# Antibody Fv substitutions against a DUF1653 domain-containing protein

The target is a DUF1653 domain-containing protein from the TACK group of archaea, and the sequence used may be a single domain of it. The binding site consists mostly of loops, with a few helix and strand residues, and mixes aromatic and acidic side chains.

Target sequence: MTEDKFKNEKIKLTPETGFNLVGMDYFAEPGNQLYLVEHFEMYQDALNAKKDRKNPDEYFVLYKGTGEEFFCR

Starting Fv: VH: QVQLQQPGAELVKPGASVKLSCKASGYSFTFSLMHWVKQRPGRGLEWIGRIPTIFDAAKYNEKFKSKATLTVDKPSSTAYMQLSSLTSEDSAVYYCARIDLSTYPLYLYWGQGTTLTVSS VL: QAVVTQESALTTSPGETVTLTCRSSTGAVGTSYYVNWVQEKPDHLFTGLIGGTSSRMPGVPARFSGSLIGDKAALTITGAQTEDEAIYFCALSNNDGMVFGGGTKLTVL

Predicted structure:
Amino acid sequence: MTEDKFKNEKIKLTPETGFNLVGMDYFAEPGNQLYLVEHFEMYQDALNAKKDRKNPDEYFVLYKGTGEEFFCR
Amino acid sequence: QVQLQQPGAELVKPGASVKLSCKASGYSFTFSLMHWVKQRPGRGLEWIGRIPTIFDAAKYNEKFKSKATLTVDKPSSTAYMQLSSLTSEDSAVYYCARIDLSTYPLYLYWGQGTTLTVSS
Amino acid sequence: QAVVTQESALTTSPGETVTLTCRSSTGAVGTSYYVNWVQEKPDHLFTGLIGGTSSRMPGVPARFSGSLIGDKAALTITGAQTEDEAIYFCALSNNDGMVFGGGTKLTVL
Repeated sequence: MTEDKFKNEKIKLTPETGFNLVGMDYFAEPGNQLYLVEHFEMYQDALNAKKDRKNPDEYFVLYKGTGEEFFCR
Repeated sequence: QVQLQQPGAELVKPGASVKLSCKASGYSFTFSLMHWVKQRPGRGLEWIGRIPTIFDAAKYNEKFKSKATLTVDKPSSTAYMQLSSLTSEDSAVYYCARIDLSTYPLYLYWGQGTTLTVSS
Repeated sequence: QAVVTQESALTTSPGETVTLTCRSSTGAVGTSYYVNWVQEKPDHLFTGLIGGTSSRMPGVPARFSGSLIGDKAALTITGAQTEDEAIYFCALSNNDGMVFGGGTKLTVL
């Protein structure tokens, strides 16, 4: 059930074009745990923005075709 | 009901490494946040770090970054903490504590602790 | 890193109401942290009591309640029992990590 809510958040935050840098809030309610940080036209810019974060492993780059995993890295 | 199983005791020699285990029961393990906590007499509780079960994103208290390594094995529903280069300062009771990220409010479920003794 | 302060010790009697508090050096607890309360009994038996500041965990006696009092978190035991003699910790969490209070030793005489 909650995995379905998380999948729906991921779908909602996956852009039609380009790349979204997305963060994770472990303490938010199920269904509200992912949040948009920034949209990028270029993958490398999104990846660089992720790497510049204090804790990069809590941020993910989403794009169309990311797959069915809970997170894309 | 969430249950976390830890070995009761471990006896190791200085300079060695040890890998402490924390086995969760049930399918709820797949969306968890696992904390590790150190307790010594008179020293209170120290948060060592945490690891979510859905991806490899361990976060550590700065004090423990060079001491502890957190991992998860999903097939066995087991979280692990490896402690390296053991000294007498590492002798303590170590707890795993779990948050089920699929529920709200977030409750903290505790293992019974492993008493680690580092002695020559 | 936040310093989390609790009363070091409190004494009460069976049937009385007692309130334990938890303060953070970084500001109001309710706005900055996810709050859990935890009970420690001999021998190193930890049991969660409260999550989300005020939500009692399944199986926890109704005499335990959590709340906010100003910028502090509070654990209230209404009608204390002799078996409530224990050490009580607050645990304050956010994405940056978790910090424990020093614990309150509750004596029930």

All structures are predicted, and each binding outcome comes from scoring the modelled interface, not from measurement. HC and LC mark the binder's heavy and light chains, each numbered sequentially rather than by an antibody scheme. Every candidate is made from, and compared with, the baseline: the best design up to that point.

## HC Ala57Val

HC Ala57Val leaves predicted affinity about the same and is not kept. This CDR-H2 alanine rests against target Asp57. Valine preserves that contact and also reaches target Arg73, so the extra bulk appears to fit without adding much.

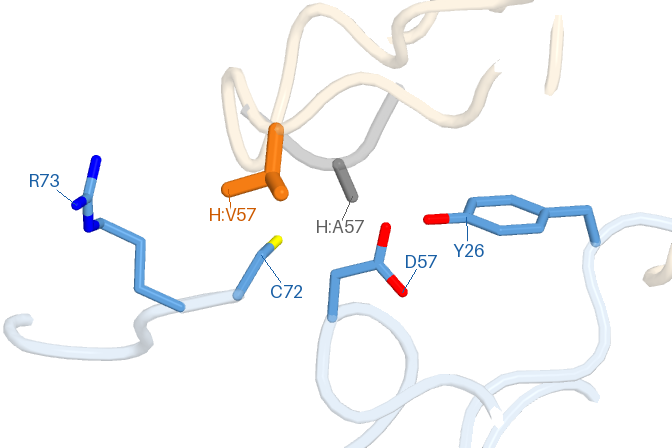
HC Ala57Val, with the old side chain in gray, the new one in orange, and target Tyr26, Asp57, Cys72 and Arg73 in blue. Throughout, dashed lines are the polar contacts of just the one model drawn; the description keeps to bonds found in a majority of the models.

## HC Leu106Lys

With HC Leu106Lys, predicted affinity rises, and the candidate becomes the baseline. Leucine at this CDR-H3 position lies against target Phe27. Lysine does too, and it adds a hydrogen bond to the backbone of target Ala28. Its hydrocarbon stem can cover a ring while its amine reaches a carbonyl, which plausibly explains the gain.

Elsewhere, HC Phe55 picks up target Met24, HC Tyr104 loses its packing against target Pro30, and LC Asn95 loses a hydrogen bond to the target Tyr26 backbone.

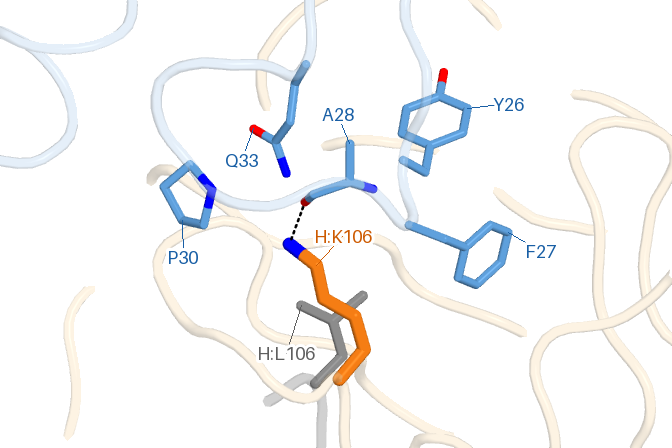
HC Leu106Lys beside target Tyr26, Phe27, Ala28, Pro30 and Gln33.

## LC Tyr34Leu

LC Tyr34Leu gives a poorer predicted binder and is dropped. Both side chains meet target Phe27 from CDR-L1, so the contacts alone do not explain the loss. A flat ring may suit the phenylalanine better than a branched aliphatic group does.

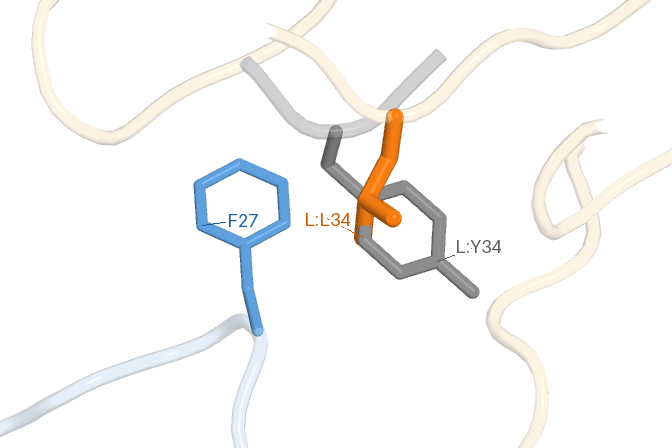
LC Tyr34Leu next to target Phe27.

## HC Tyr104Gly

Predicted affinity falls sharply with HC Tyr104Gly, so the baseline stands. The CDR-H3 tyrosine lies across target Ala28 and Glu29, whereas glycine only grazes target Glu29 and Pro30. Removing the ring probably costs buried surface and may loosen the binder's loop. LC Asn95 regains its bond to the target Tyr26 backbone, but this does not compensate.

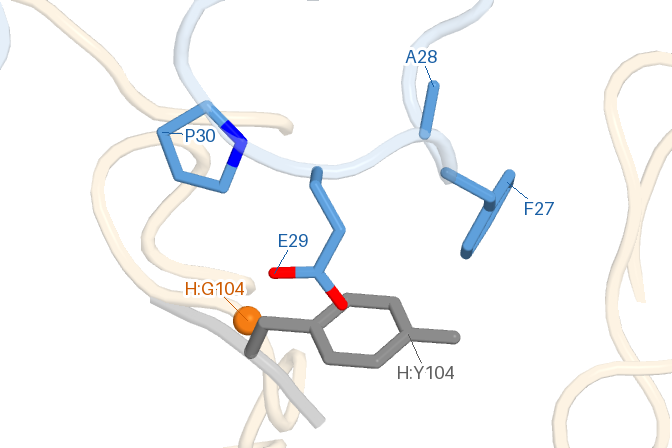
HC Tyr104Gly with target Phe27, Ala28, Glu29 and Pro30.

## HC Tyr104Val

HC Tyr104Val is inferior by the score and is set aside. Valine retains the tyrosine's contact with target Glu29 but not with target Ala28, while LC Asn95 again bonds to the target Tyr26 backbone. A short hydrophobic side chain seems to replace only part of the ring's surface.

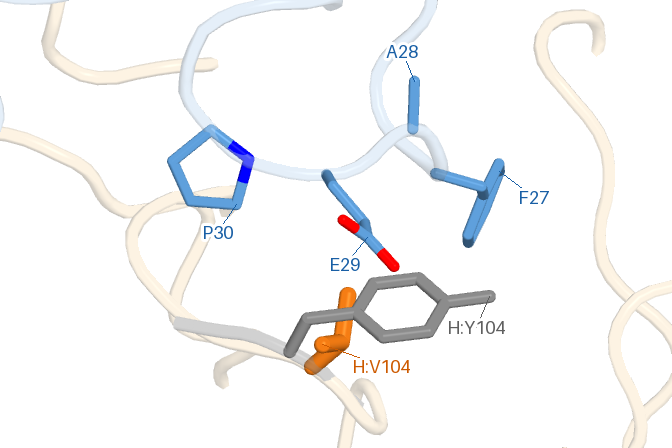
HC Tyr104Val alongside target Phe27 through Pro30.

## LC Asn95Phe

LC Asn95Phe makes little difference to predicted affinity, and asparagine stays. In the baseline, this CDR-L3 residue only brushes target Met24, Asp25 and Glu58. Phenylalanine settles against target Asp25, but an acidic side chain probably offers a nonpolar ring little reward.

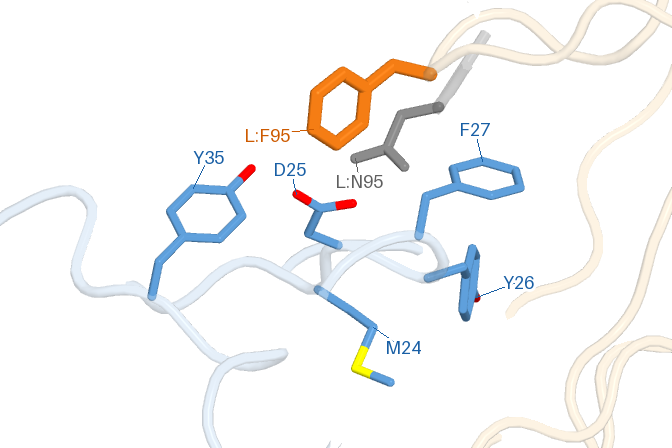
LC Asn95Phe among target Met24, Asp25, Tyr26, Phe27 and Tyr35.

## HC Asp56Gly

Predicted affinity holds steady with HC Asp56Gly, which is not adopted. The CDR-H2 aspartate has a glancing contact with target Asp57, and glycine has no consistent partner. This side chain appears to contribute little.

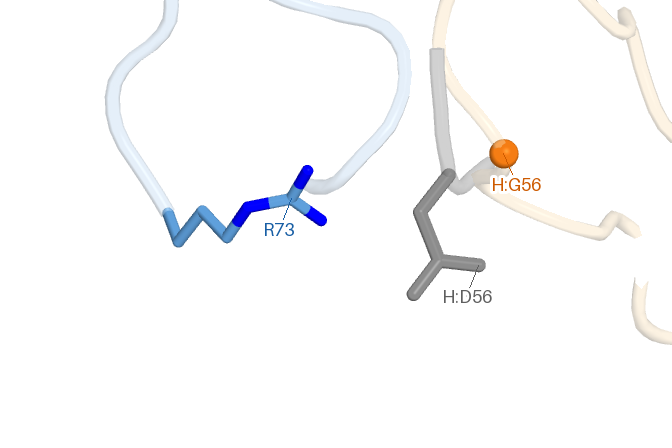
HC Asp56Gly shown with target Arg73.

## HC Tyr104Phe

HC Tyr104Phe is about level by the score, so tyrosine remains. Phenylalanine covers target Ala28 and Glu29 just as tyrosine does. Together with the glycine and valine results, this suggests that the ring does the work and the hydroxyl is dispensable.

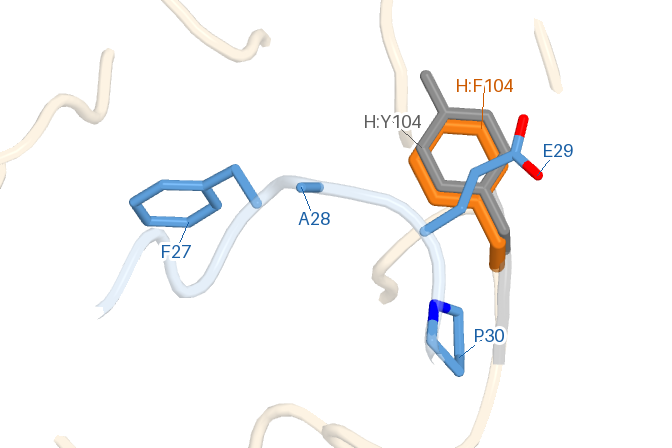
HC Tyr104Phe beside target Phe27, Ala28, Glu29 and Pro30.

## HC Tyr104Arg

HC Tyr104Arg yields a much poorer predicted binder and is discarded. Arginine keeps contact with target Glu29, forms a salt bridge to it and donates a hydrogen bond to the target Phe27 backbone, but it gives up the tyrosine's packing against target Ala28.

The new polar bonds may not repay the cost of stripping water from a charged, flexible side chain and fixing it in place. This stretch of the target seems to prefer an aromatic ring even to a complementary charge.

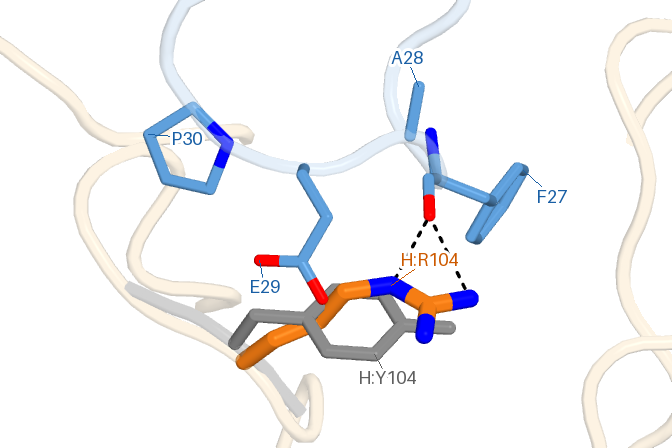
HC Tyr104Arg with the target segment from Phe27 to Pro30.

## HC Ser102Gly

HC Ser102Gly has no clear effect on predicted affinity and is not carried forward. The CDR-H3 serine sits against target Thr2, while glycine only skims target Thr2 and Pro30. HC Ile99 gains contact with target Phe27, which may offset the loss.

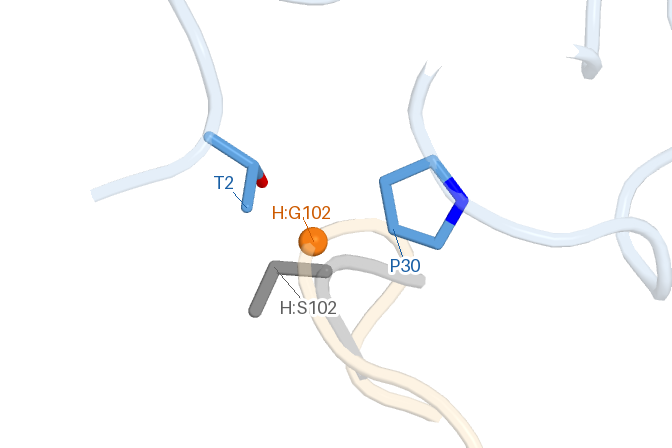
HC Ser102Gly near target Thr2 and Pro30.

## HC Ser102Thr

The HC Ser102Thr candidate is a comparable predicted binder, and the baseline is unchanged. Threonine meets target Thr2 as serine does, while HC Phe31 loses its own contact with that residue. The added methyl group seems to be accommodated without net benefit.

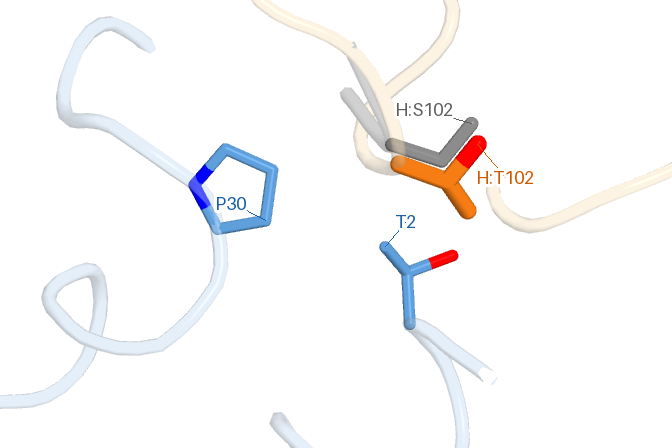
HC Ser102Thr with target Thr2 and Pro30.

## LC Asn94Arg

With LC Asn94Arg, predicted affinity is essentially unchanged, and the substitution is not kept. Either residue at this CDR-L3 position makes only marginal contact with target Phe27.

Other contacts shift in ways that may cancel. HC Lys106 and LC Asn95 gain hydrogen bonds to the target Tyr26 backbone, and LC Asn95 also presses against that residue. Meanwhile, packing is lost between HC Arg50 and target Tyr26, and between HC Lys59 and target Asn55.

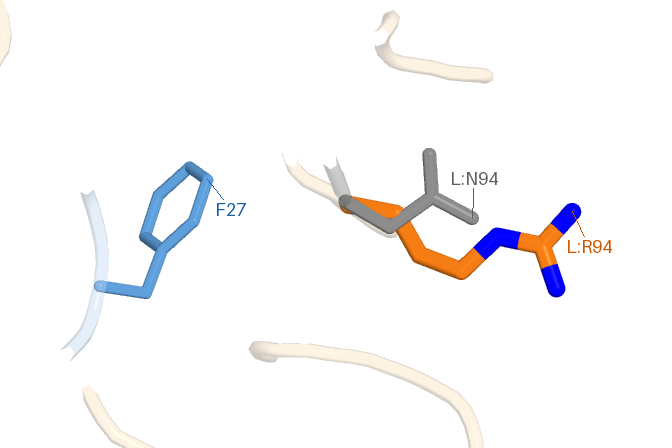
LC Asn94Arg shown with target Phe27.

## HC Leu101Pro

Predicted affinity decreases steeply with HC Leu101Pro, and leucine is retained. This CDR-H3 leucine rests on target Tyr26, and in the starting design its backbone also hydrogen-bonds to target Gln33. The proline candidate cannot be placed reliably on the target, so any explanation is tentative. Proline shortens the hydrophobic reach, lacks a backbone NH and restricts loop shape, any of which could matter.

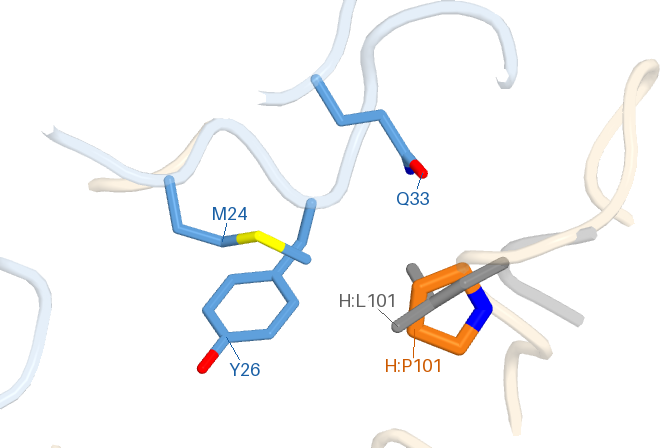
HC Leu101Pro with target Met24, Tyr26 and Gln33.

## LC Asn95Lys

LC Asn95Lys is neither superior nor inferior by the score, so the baseline holds. Of asparagine's faint contacts with target Met24, Asp25 and Glu58, lysine keeps only the last, and it forms no salt bridge. Merely placing a positive charge near acidic residues appears insufficient, even though HC Lys106 also gains a bond to the target Tyr26 backbone.

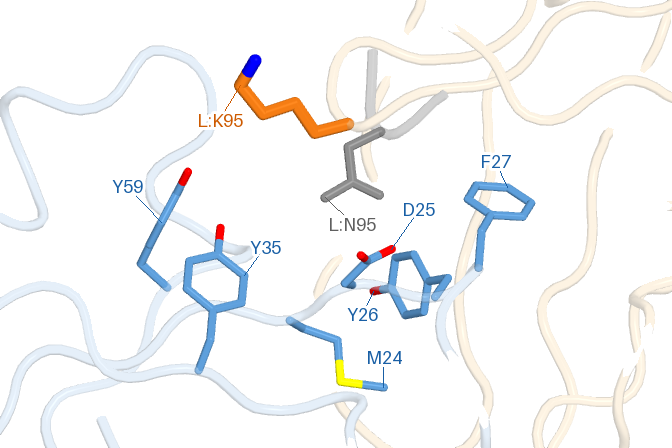
LC Asn95Lys among target Met24, Asp25, Tyr26, Phe27, Tyr35 and Tyr59.

## HC Pro52Ala

With HC Pro52Ala, predicted affinity increases, and this candidate takes over as the baseline. Both proline and alanine contact target Tyr26 from CDR-H2, so the differences lie elsewhere. HC Leu33 and HC Ile99 now meet target Phe27, and HC Phe55 meets target Glu58. In exchange, HC Arg50 no longer lies against target Tyr26, nor HC Ala57 against target Asp57.

A smaller, less constrained residue may let the surrounding hydrophobic side chains settle more snugly around the target's aromatic loop.

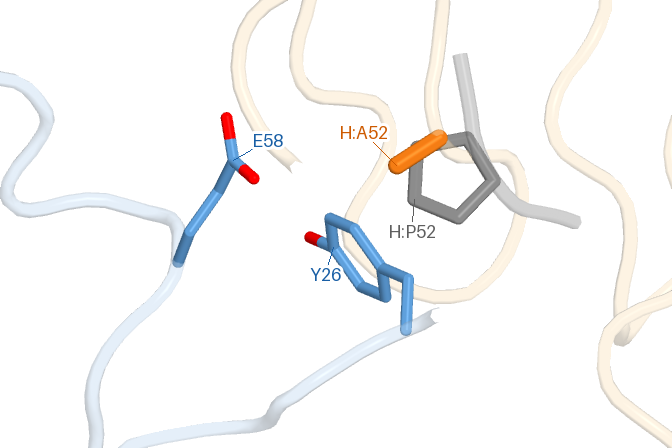
HC Pro52Ala beside target Tyr26 and Glu58.

## HC Leu33Val

Predicted affinity falls with HC Leu33Val, which is dropped. The CDR-H1 leucine spans target Tyr26 and Phe27, while the shorter valine reaches only Tyr26, a likely source of the loss.

The change also spreads. HC Phe55 loses target Glu58, and HC Lys106 and LC Asn95 lose bonds to the target backbone at Tyr26 and Met24, respectively. New contacts from HC Arg50, Ala57 and Ala58 do not make up the difference.

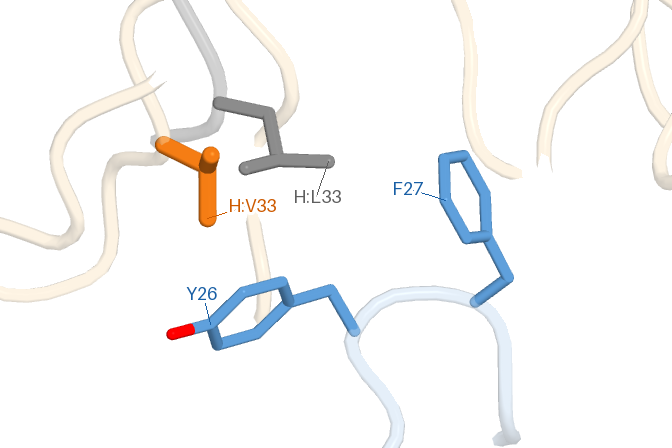
HC Leu33Val next to target Tyr26 and Phe27.

## HC Lys106Pro

HC Lys106Pro is a poorer predicted binder, so lysine stays. In the current baseline, lysine lies against target Phe27 and hydrogen-bonds to the backbone of target Tyr26 and Ala28. Proline keeps only the ring contact, and HC Ile54 shifts from target Phe6 to Met24. Like the original leucine, proline has no side-chain donor, which supports the inference that the amine matters here.

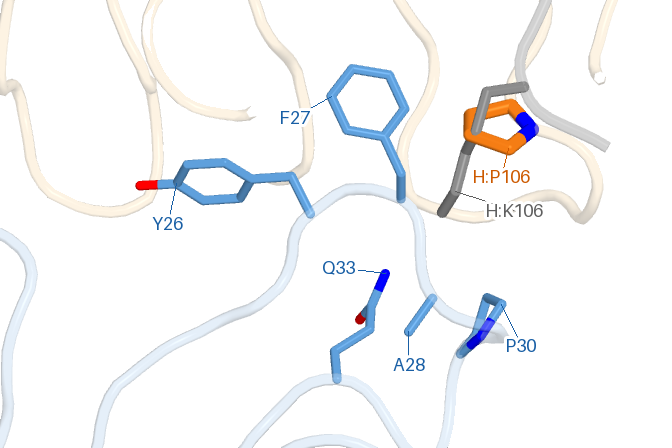
HC Lys106Pro with target Tyr26, Phe27, Ala28, Pro30 and Gln33.

## LC Asp96Glu

LC Asp96Glu leaves predicted affinity roughly where it is and is not adopted. The CDR-L3 aspartate has no lasting contact with the target, and the longer glutamate just reaches target Asn55. The position seems too peripheral for this conservative substitution to count.

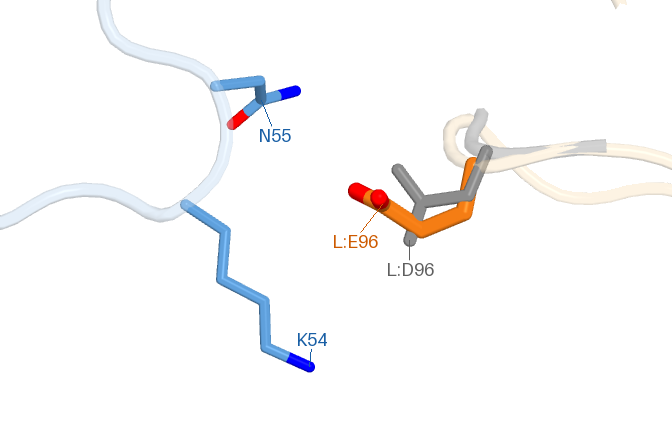
LC Asp96Glu near target Lys54 and Asn55.

## HC Pro52Ala + HC Leu106Lys

The best design overall carries HC Pro52Ala + HC Leu106Lys, with the light chain unchanged. It is a far better predicted binder than the starting Fv, and its interface is modelled with confidence.

Final Fv: VH: QVQLQQPGAELVKPGASVKLSCKASGYSFTFSLMHWVKQRPGRGLEWIGRIATIFDAAKYNEKFKSKATLTVDKPSSTAYMQLSSLTSEDSAVYYCARIDLSTYPKYLYWGQGTTLTVSS VL: QAVVTQESALTTSPGETVTLTCRSSTGAVGTSYYVNWVQEKPDHLFTGLIGGTSSRMPGVPARFSGSLIGDKAALTITGAQTEDEAIYFCALSNNDGMVFGGGTKLTVL

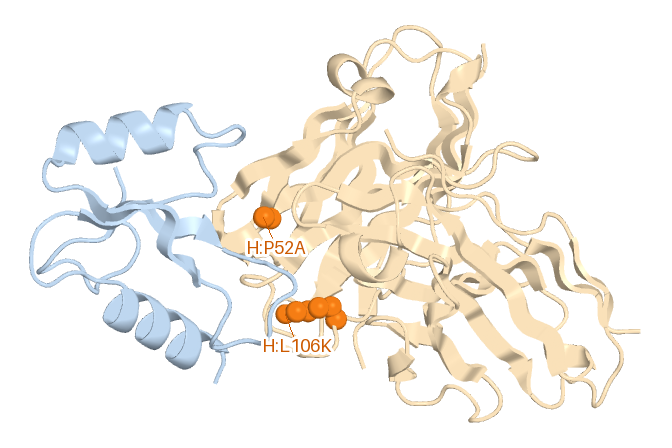
The whole final complex, with the target in pale blue, the binder in pale orange, and the side chains from HC Pro52Ala + HC Leu106Lys as orange spheres.

## What the predictions favor

The predictions favor a binder that encloses the target loop from Tyr26 to Glu29. Target Tyr26 is met by nonpolar side chains from HC Leu33, Ala52, Phe55 and Leu101. Target Phe27 is surrounded by HC Leu33, Ile99 and Lys106, together with LC Tyr34 and Ser93. Beyond this core, HC Phe31 covers the target's N-terminal helix and HC Arg50 forms a salt bridge with target Glu58, though neither position is tested by substitution.

Among the residues tried, predicted affinity is best with lysine at HC 106, combining packing with hydrogen bonds to the target backbone, and with a small alanine at HC 52. The models also prefer aromatic rings at HC 104 (tyrosine or phenylalanine) and LC 34 (tyrosine), and leucine at HC 33 and HC 101. The substitutions tried at HC 56, 57 and 102 and at LC 94, 95 and 96 are tolerated but bring no clear predicted gain.

The predictions argue against proline at HC 52, 101 or 106, against shortening HC Leu33, and against giving up the ring at LC 34 or HC 104, even when the latter is traded for a salt bridge.